The surface this nanobody covers is a largely hydrophobic stretch of β-strands, with adjoining loops, on a polymer-forming cytoskeletal protein from Planctomycetota. It offers oily side chains to pack against and exposed backbone to hydrogen-bond with. Every structure and binding outcome here is computed rather than measured.

The target, possibly one domain of a longer protein: MAENSGGNTVIGSDASFKGEITFEGAMRVDGKFEGKIHSKGKLSLGRTAEIQAEVNAAHVTIEGGFRGQVSAQDRVEIAATARVQGDIRSTKLVVAEGATLVGNVNVSPDALKGSAPVNPQQPRPPEPPRR

The starting nanobody: QVQLQESGGGVVGPGGSLRLACAFSGRTSGILLAAWFRQTPGEERDFVAAINWNSGSTSYGDFVEGRFTITRDNAKNTVNLQMNFLKPEDTADYYCAAFVLSSRGTLEIYWGQGTQVTVSS

The two are predicted to dock like this:
Amino acid sequence: MAENSGGNTVIGSDASFKGEITFEGAMRVDGKFEGKIHSKGKLSLGRTAEIQAEVNAAHVTIEGGFRGQVSAQDRVEIAATARVQGDIRSTKLVVAEGATLVGNVNVSPDALKGSAPVNPQQPRPPEPPRR
Amino acid sequence: QVQLQESGGGVVGPGGSLRLACAFSGRTSGILLAAWFRQTPGEERDFVAAINWNSGSTSYGDFVEGRFTITRDNAKNTVNLQMNFLKPEDTADYYCAAFVLSSRGTLEIYWGQGTQVTVSS
Repeated sequence: MAENSGGNTVIGSDASFKGEITFEGAMRVDGKFEGKIHSKGKLSLGRTAEIQAEVNAAHVTIEGGFRGQVSAQDRVEIAATARVQGDIRSTKLVVAEGATLVGNVNVSPDALKGSAPVNPQQPRPPEPPRR
Repeated sequence: QVQLQESGGGVVGPGGSLRLACAFSGRTSGILLAAWFRQTPGEERDFVAAINWNSGSTSYGDFVEGRFTITRDNAKNTVNLQMNFLKPEDTADYYCAAFVLSSRGTLEIYWGQGTQVTVSS
């Protein structure tokens, strides 16, 4: 019989992955990841995460290690436990006391206009039809 | 829960080819990505290849250098790894994995049992 019944139900700190993930809604990552993450939703990087990635999402919360680029439409939240190196682009940024943040930050109401696609492998969708 | 079962491992000479298959059964909703990893004794698992479940976009570890191809077979509900021009350095246990967004919103990894690939000189 297959013996995968006791496998991890969450990404643990000893797992690593390289690649491209696309998701809708909300997702939490607690393990290692290198690559690209794309969503119109919320990404949470847990305390044990070690992420090296290009991230595009609406809302990004970082509690662990991150290196790379984040473009967040609505907000980036950097928790006290976070260790962030790289570039952040968002309309809002919250940084807790104790966080490490090294790199370039572009935060304004217009930070993402005309810079990063929401769907990186496609043109931006047209405006909805008037109805 | 999703369950994964690998097959297709074996012994092959240098320059040979093997085709690994990973069969998915059980609950397959929420899969975002399927992937292959490999591991040699005393080392961490190395990323081999991944395929995005929805778009079909693929990615490969640097050591692959165009020799392997990951594909998804809709009819068989499998993900396959075609391995060509195998080298002794490709000898390892090969594992398939599914990256699943759970109903609680956590990214989870489910692993197969592994299949041994041996490239003997």

Residues are numbered sequentially along each chain, with no antibody scheme. At the outset, the binder's CDR1 leucines lie on target F17, I21 and F23, framework phenylalanines join them at F17, and CDR3 runs along M27 to V29. Each mutant is built from, and compared with, the best design so far: the incumbent.

Does E108->R/I109->A improve binding to the target? In CDR3, E108 has no steady contact, and I109 only brushes target N8.

Result: No, predicted binding is worse, and the mutant finds no reliable pose. Such sparse contacts don't explain the loss, and the charge reversal can't be separated from the shortened side chain.

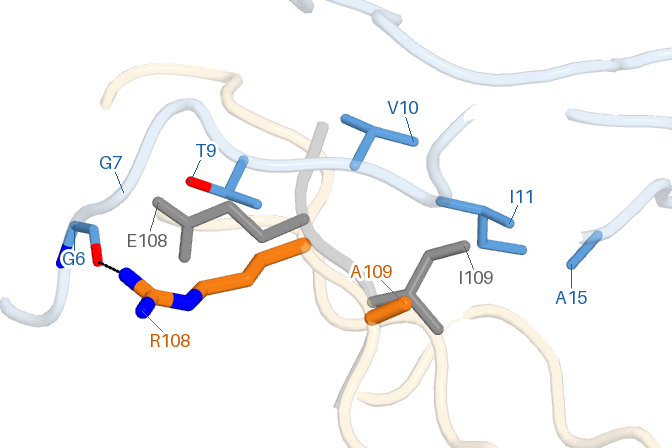
E108->R/I109->A near target T9, V10 and I11, with old side chains gray, new ones orange and target residues blue. Throughout, dashed lines are the polar contacts of just the one model drawn; only those that persist from model to model count as bonds in the text.

Does L107->F/I109->T improve complementarity at the interface? Binder L107 packs against target I21, M27 and V29 and makes a backbone hydrogen bond with R28, while I109 grazes N8.

Result: No, predicted binding worsens sharply, with no dependable pose. A rigid ring may crowd the leucine's space, though either substitution could be responsible.

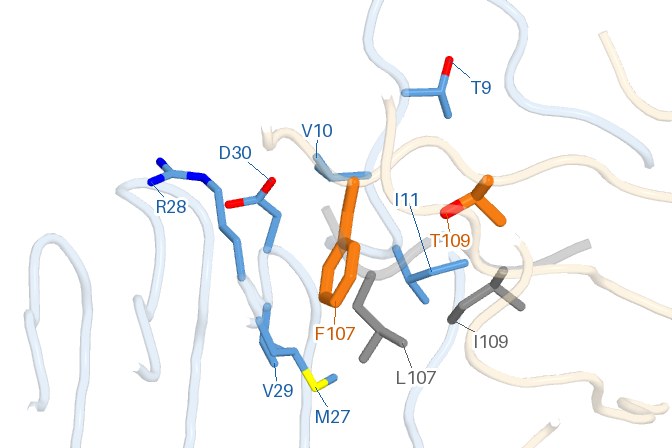
L107->F/I109->T beside target V10, M27, R28 and V29.

How does the L101->H mutant bind compared with the incumbent? L101, in CDR3, rests on target M27.

Result: It is predicted to bind more tightly, and becomes the incumbent. The histidine keeps M27, adds packing on F23 and hydrogen-bonds to the backbone of A26. Its ring probably suits this spot because it offers both a flat face for packing and a polar edge, which leucine lacks.

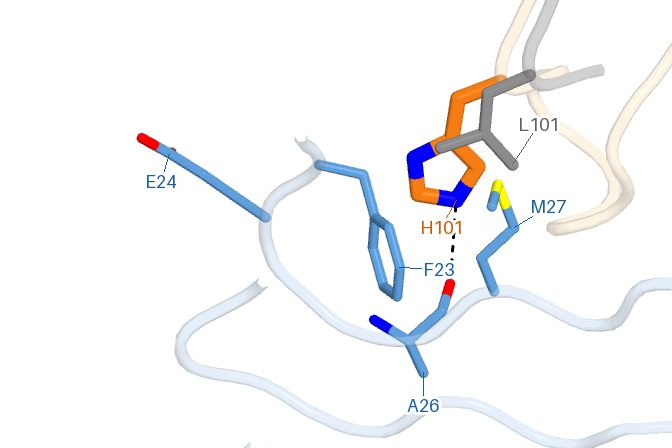
L101->H among target F23, A26 and M27.

Is the F99->E mutant a weaker or stronger partner? F99, also in CDR3, was packed against target F17 in the starting design.

Result: Much weaker, the prediction suggests, and no convincing pose emerges. Burying a carboxylate beside a phenylalanine would strip away its water without supplying a compensating charge.

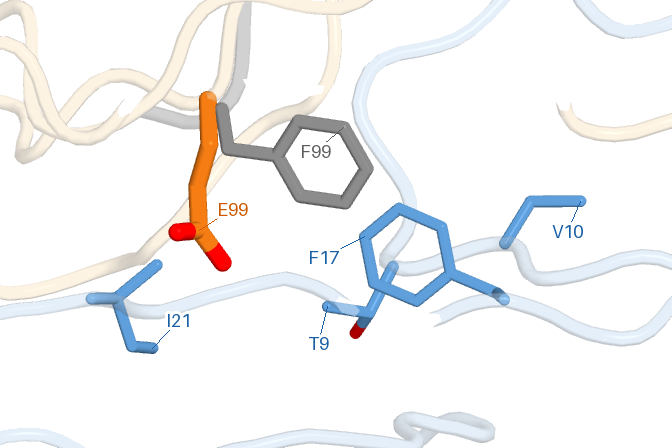
F99->E overlaid on the earlier pose, near target V10, F17 and I21.

Does L107->F alone weaken or strengthen binding? In the incumbent, L107 lies against target M27 and V29, its backbone bonded to R28.

Result: It greatly weakens predicted binding and leaves the pose uncertain. Phenylalanine is thus enough to do the damage without any change at 109. It is hydrophobic like leucine, so size or shape is the likely problem.

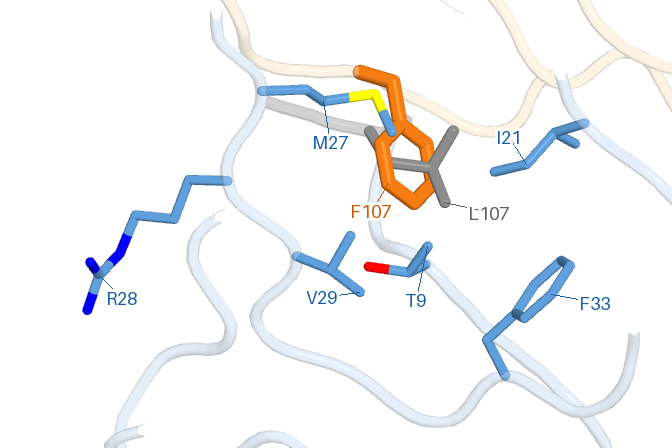
L107->F overlaid on the earlier pose, near target M27, R28 and V29.

Does L33->P improve binding? L33, in CDR1, spans target F17 and I21.

Result: No, predicted binding is far worse, with no trustworthy pose. Proline has less reach than leucine and constrains the backbone, so it may both give up packing and distort the loop.

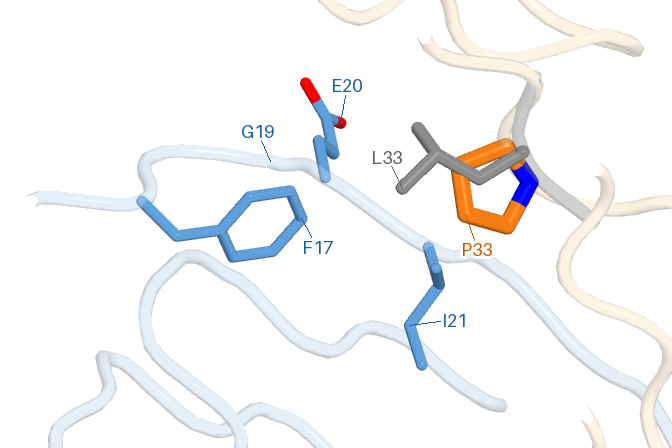
L33->P overlaid on the earlier pose, near target F17, G19 and I21.

Does L32->K improve complementarity? L32, in CDR1, sits against target I21, F23 and M27.

Result: No, modelled binding deteriorates badly, and the mutant has no well-defined placement. These neighbors are all nonpolar, so lysine's charged tip is probably a poor replacement for a compact, oily side chain.

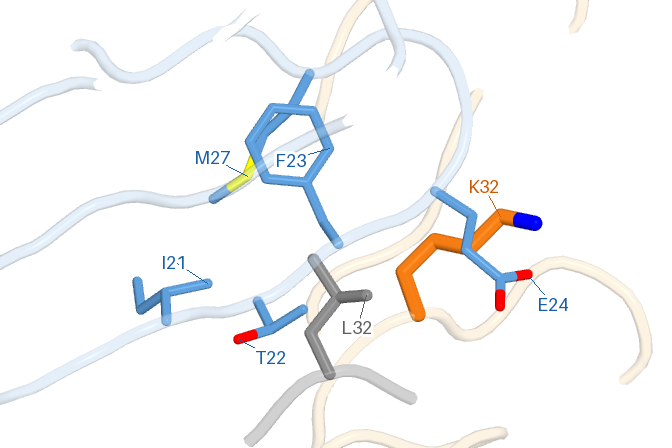
L32->K beside target I21, F23 and M27.

How does G105->N/I109->S bind compared with the incumbent? Binder G105 makes a backbone hydrogen bond with target R28, and I109 now packs along N8, T9 and V10.

Result: It is predicted to bind more tightly, and both substitutions carry forward. N105 keeps the R28 bond and adds packing on A26, while S109 only skims N8. Elsewhere, binder L33 picks up target G19. The added packing may help, or the smaller serine may let the loop settle, but neither substitution can be credited alone.

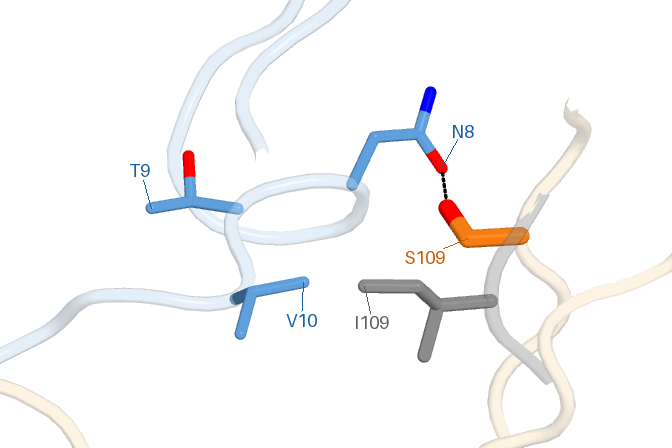
The I109->S substitution beside target N8, T9 and V10.

Is the L32->A mutant a weaker or stronger partner? L32 still contacts target I21, F23 and M27.

Result: Far weaker, by prediction, with no reliable pose. Alanine brings no charge, but its methyl group is probably too short to fill the space. Taken with the lysine mutant, this suggests the position needs both bulk and hydrophobicity.

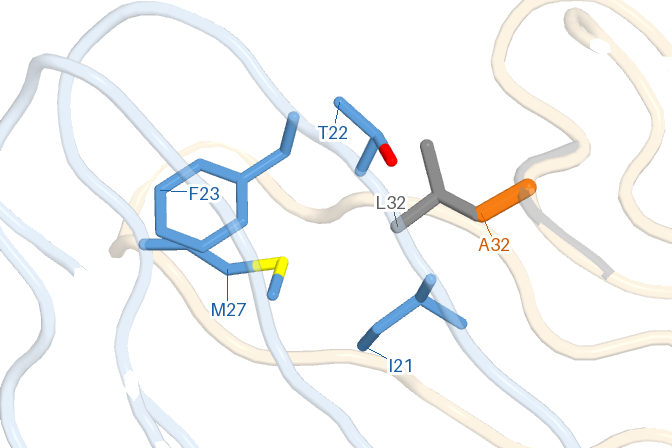
L32->A overlaid on the earlier pose, near target I21, F23 and M27.

Does S57->Y weaken or strengthen binding? S57, in CDR2, makes only glancing contact with target E20.

Result: Neither; predicted binding is about steady, and the incumbent stays. The tyrosine packs against E20, while binder L33 loses its contact with G19. The two may offset each other, or covering a polar glutamate may simply be worth little.

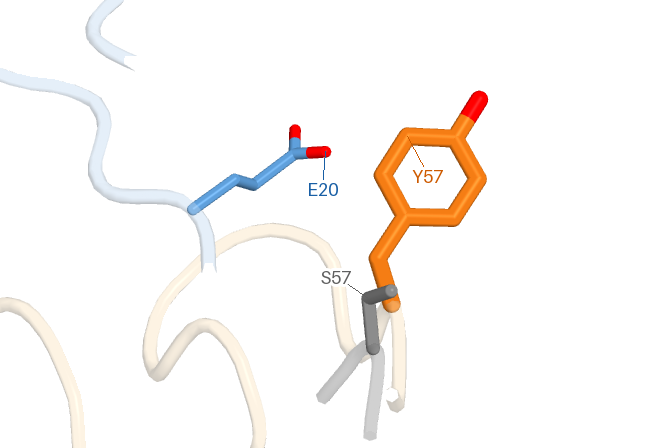
S57->Y next to target E20.

Does F99->L improve binding? In the incumbent's pose, F99 does no more than graze target V10.

Result: Yes, predicted binding improves greatly, and this mutant takes over as incumbent. The pose shifts, and L99 packs on target F17 and F33. Binder A35 gains F17 and binder F37 gains A15 and S16, although S59 loses a hydrogen bond to the backbone of target K18. A smaller, more flexible side chain that is still hydrophobic seems to let the binder seat better around F17.

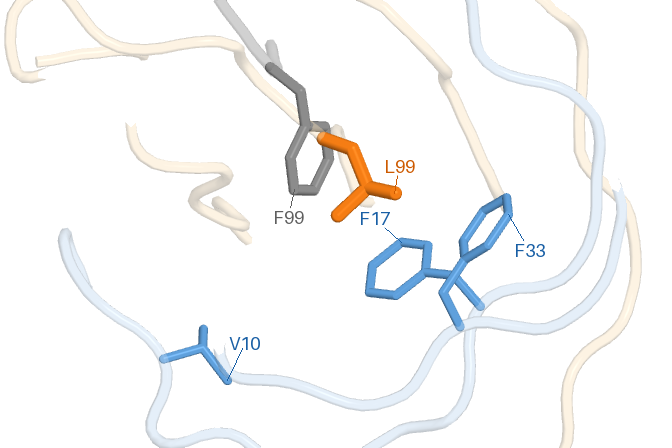
F99->L with target V10, F17 and F33.

Does N105->I improve complementarity? Binder N105 packs on target A26 and holds a backbone hydrogen bond to R28.

Result: No, computed binding falls steeply, and the pose becomes uncertain. Glycine and asparagine both tolerate backbone angles that β-branched isoleucine resists, so the loop may no longer be able to present its backbone to R28.

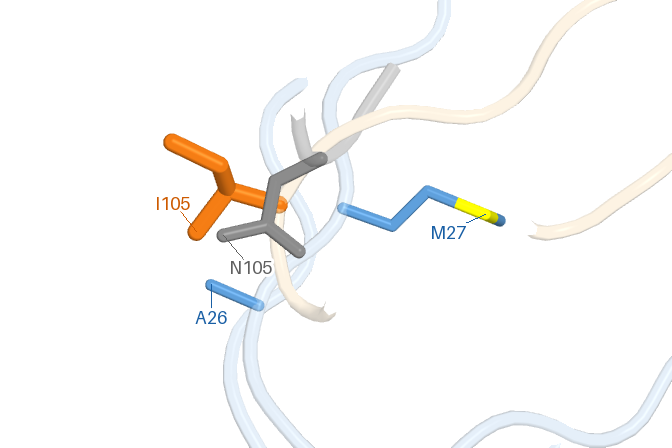
N105->I overlaid on the earlier pose, near target A26 and M27.

How does the L99->K mutant bind compared with the incumbent? L99 nestles against target F17 and F33.

Result: It is predicted to bind much more weakly, with no settled pose. Both a negative and a positive side chain have now fared badly here, which points to a site that resists burying charge of either sign.

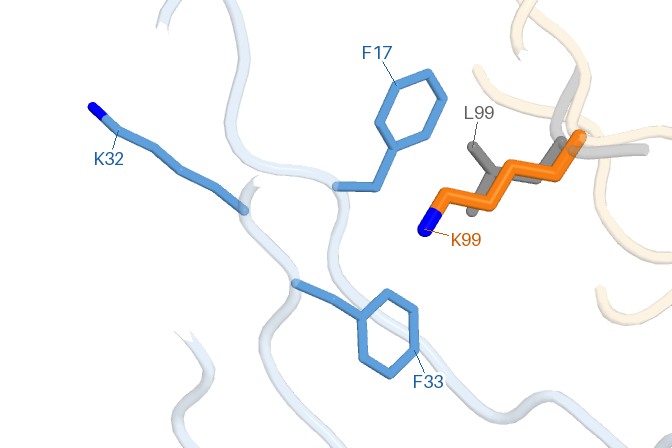
L99->K overlaid on the earlier pose, near target F17, K32 and F33.

Is the S57->N/L107->Y mutant a weaker or stronger partner? Binder S57 brushes target E20, while L107 packs on M27 and V29 and pairs with the R28 backbone.

Result: Much weaker, it appears from the prediction, which yields no dependable pose. The substitutions aren't separated, but Y107 is the likelier cause, since position 57 tolerated a large change and 107 fared poorly with a similar ring.

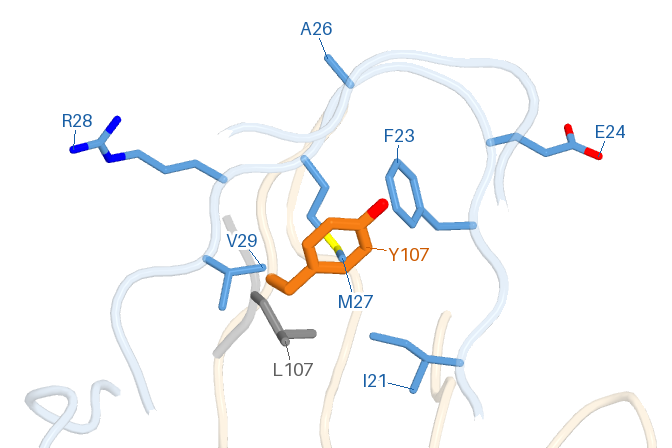
The L107->Y substitution overlaid on the earlier pose, near target M27, R28 and V29.

Does L107->V weaken or strengthen binding? The leucine again starts against target M27 and V29, with its backbone bond to R28.

Result: It weakens predicted binding, though less than the aromatic replacements did. Valine keeps all of these contacts, but binder L32 loses target F23. The shorter side chain may fill the site less well and slightly alter how the binder sits. With both larger and smaller residues doing worse, leucine looks like a close fit.

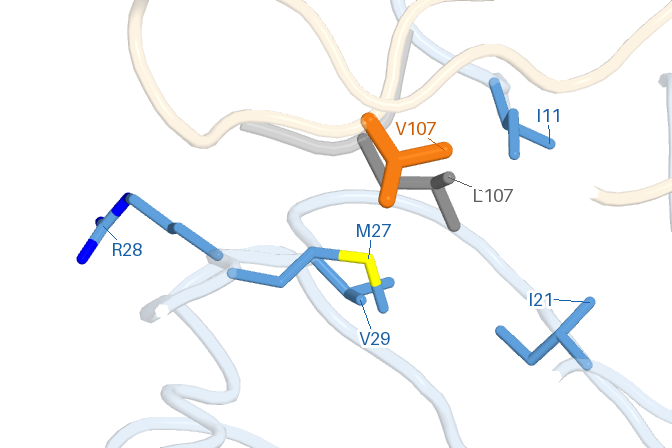
L107->V among target I21, M27, R28 and V29.

The best design overall is therefore the incumbent carrying F99->L/L101->H/G105->N/I109->S. It is predicted to bind far better than the starting nanobody, with a confidently modelled interface.

Its sequence: QVQLQESGGGVVGPGGSLRLACAFSGRTSGILLAAWFRQTPGEERDFVAAINWNSGSTSYGDFVEGRFTITRDNAKNTVNLQMNFLKPEDTADYYCAALVHSSRNTLESYWGQGTQVTVSS

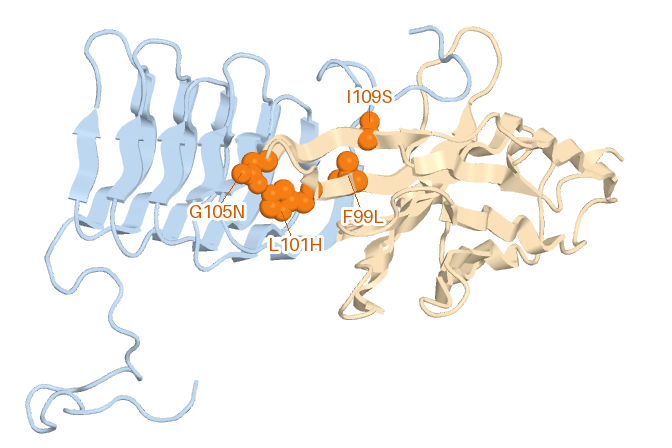
The final complex, with the target pale blue, the binder pale orange and side chains that differ from the start shown as orange spheres.

What the predictions favor against this target is well-fitted hydrophobic packing, supported by hydrogen bonds to its backbone. Leucine is preferred at four binder positions: 32 against target I21, F23 and M27; 33 against F17 and I21; 99 against F17 and F33; and 107 against M27 and V29. Binder A35, F37, A97 and W111 also surround target F17, though their importance is untested.

Polar groups do well where they find a partner, as binder H101 does by packing on target F23 and M27 while bonding to the A26 backbone. Positions 105 and 107 pair with the backbone of target R28, and 105 accepts glycine or asparagine. Serine at 109 is supported only in company with N105, and extra bulk at 57 brings no clear gain.

The predictions argue against charge at 32 or 99, shrinking 32 or 107, aromatic rings at 107, proline at 33 and isoleucine at 105. Even at the hydrophobic positions, fit appears to matter more than size.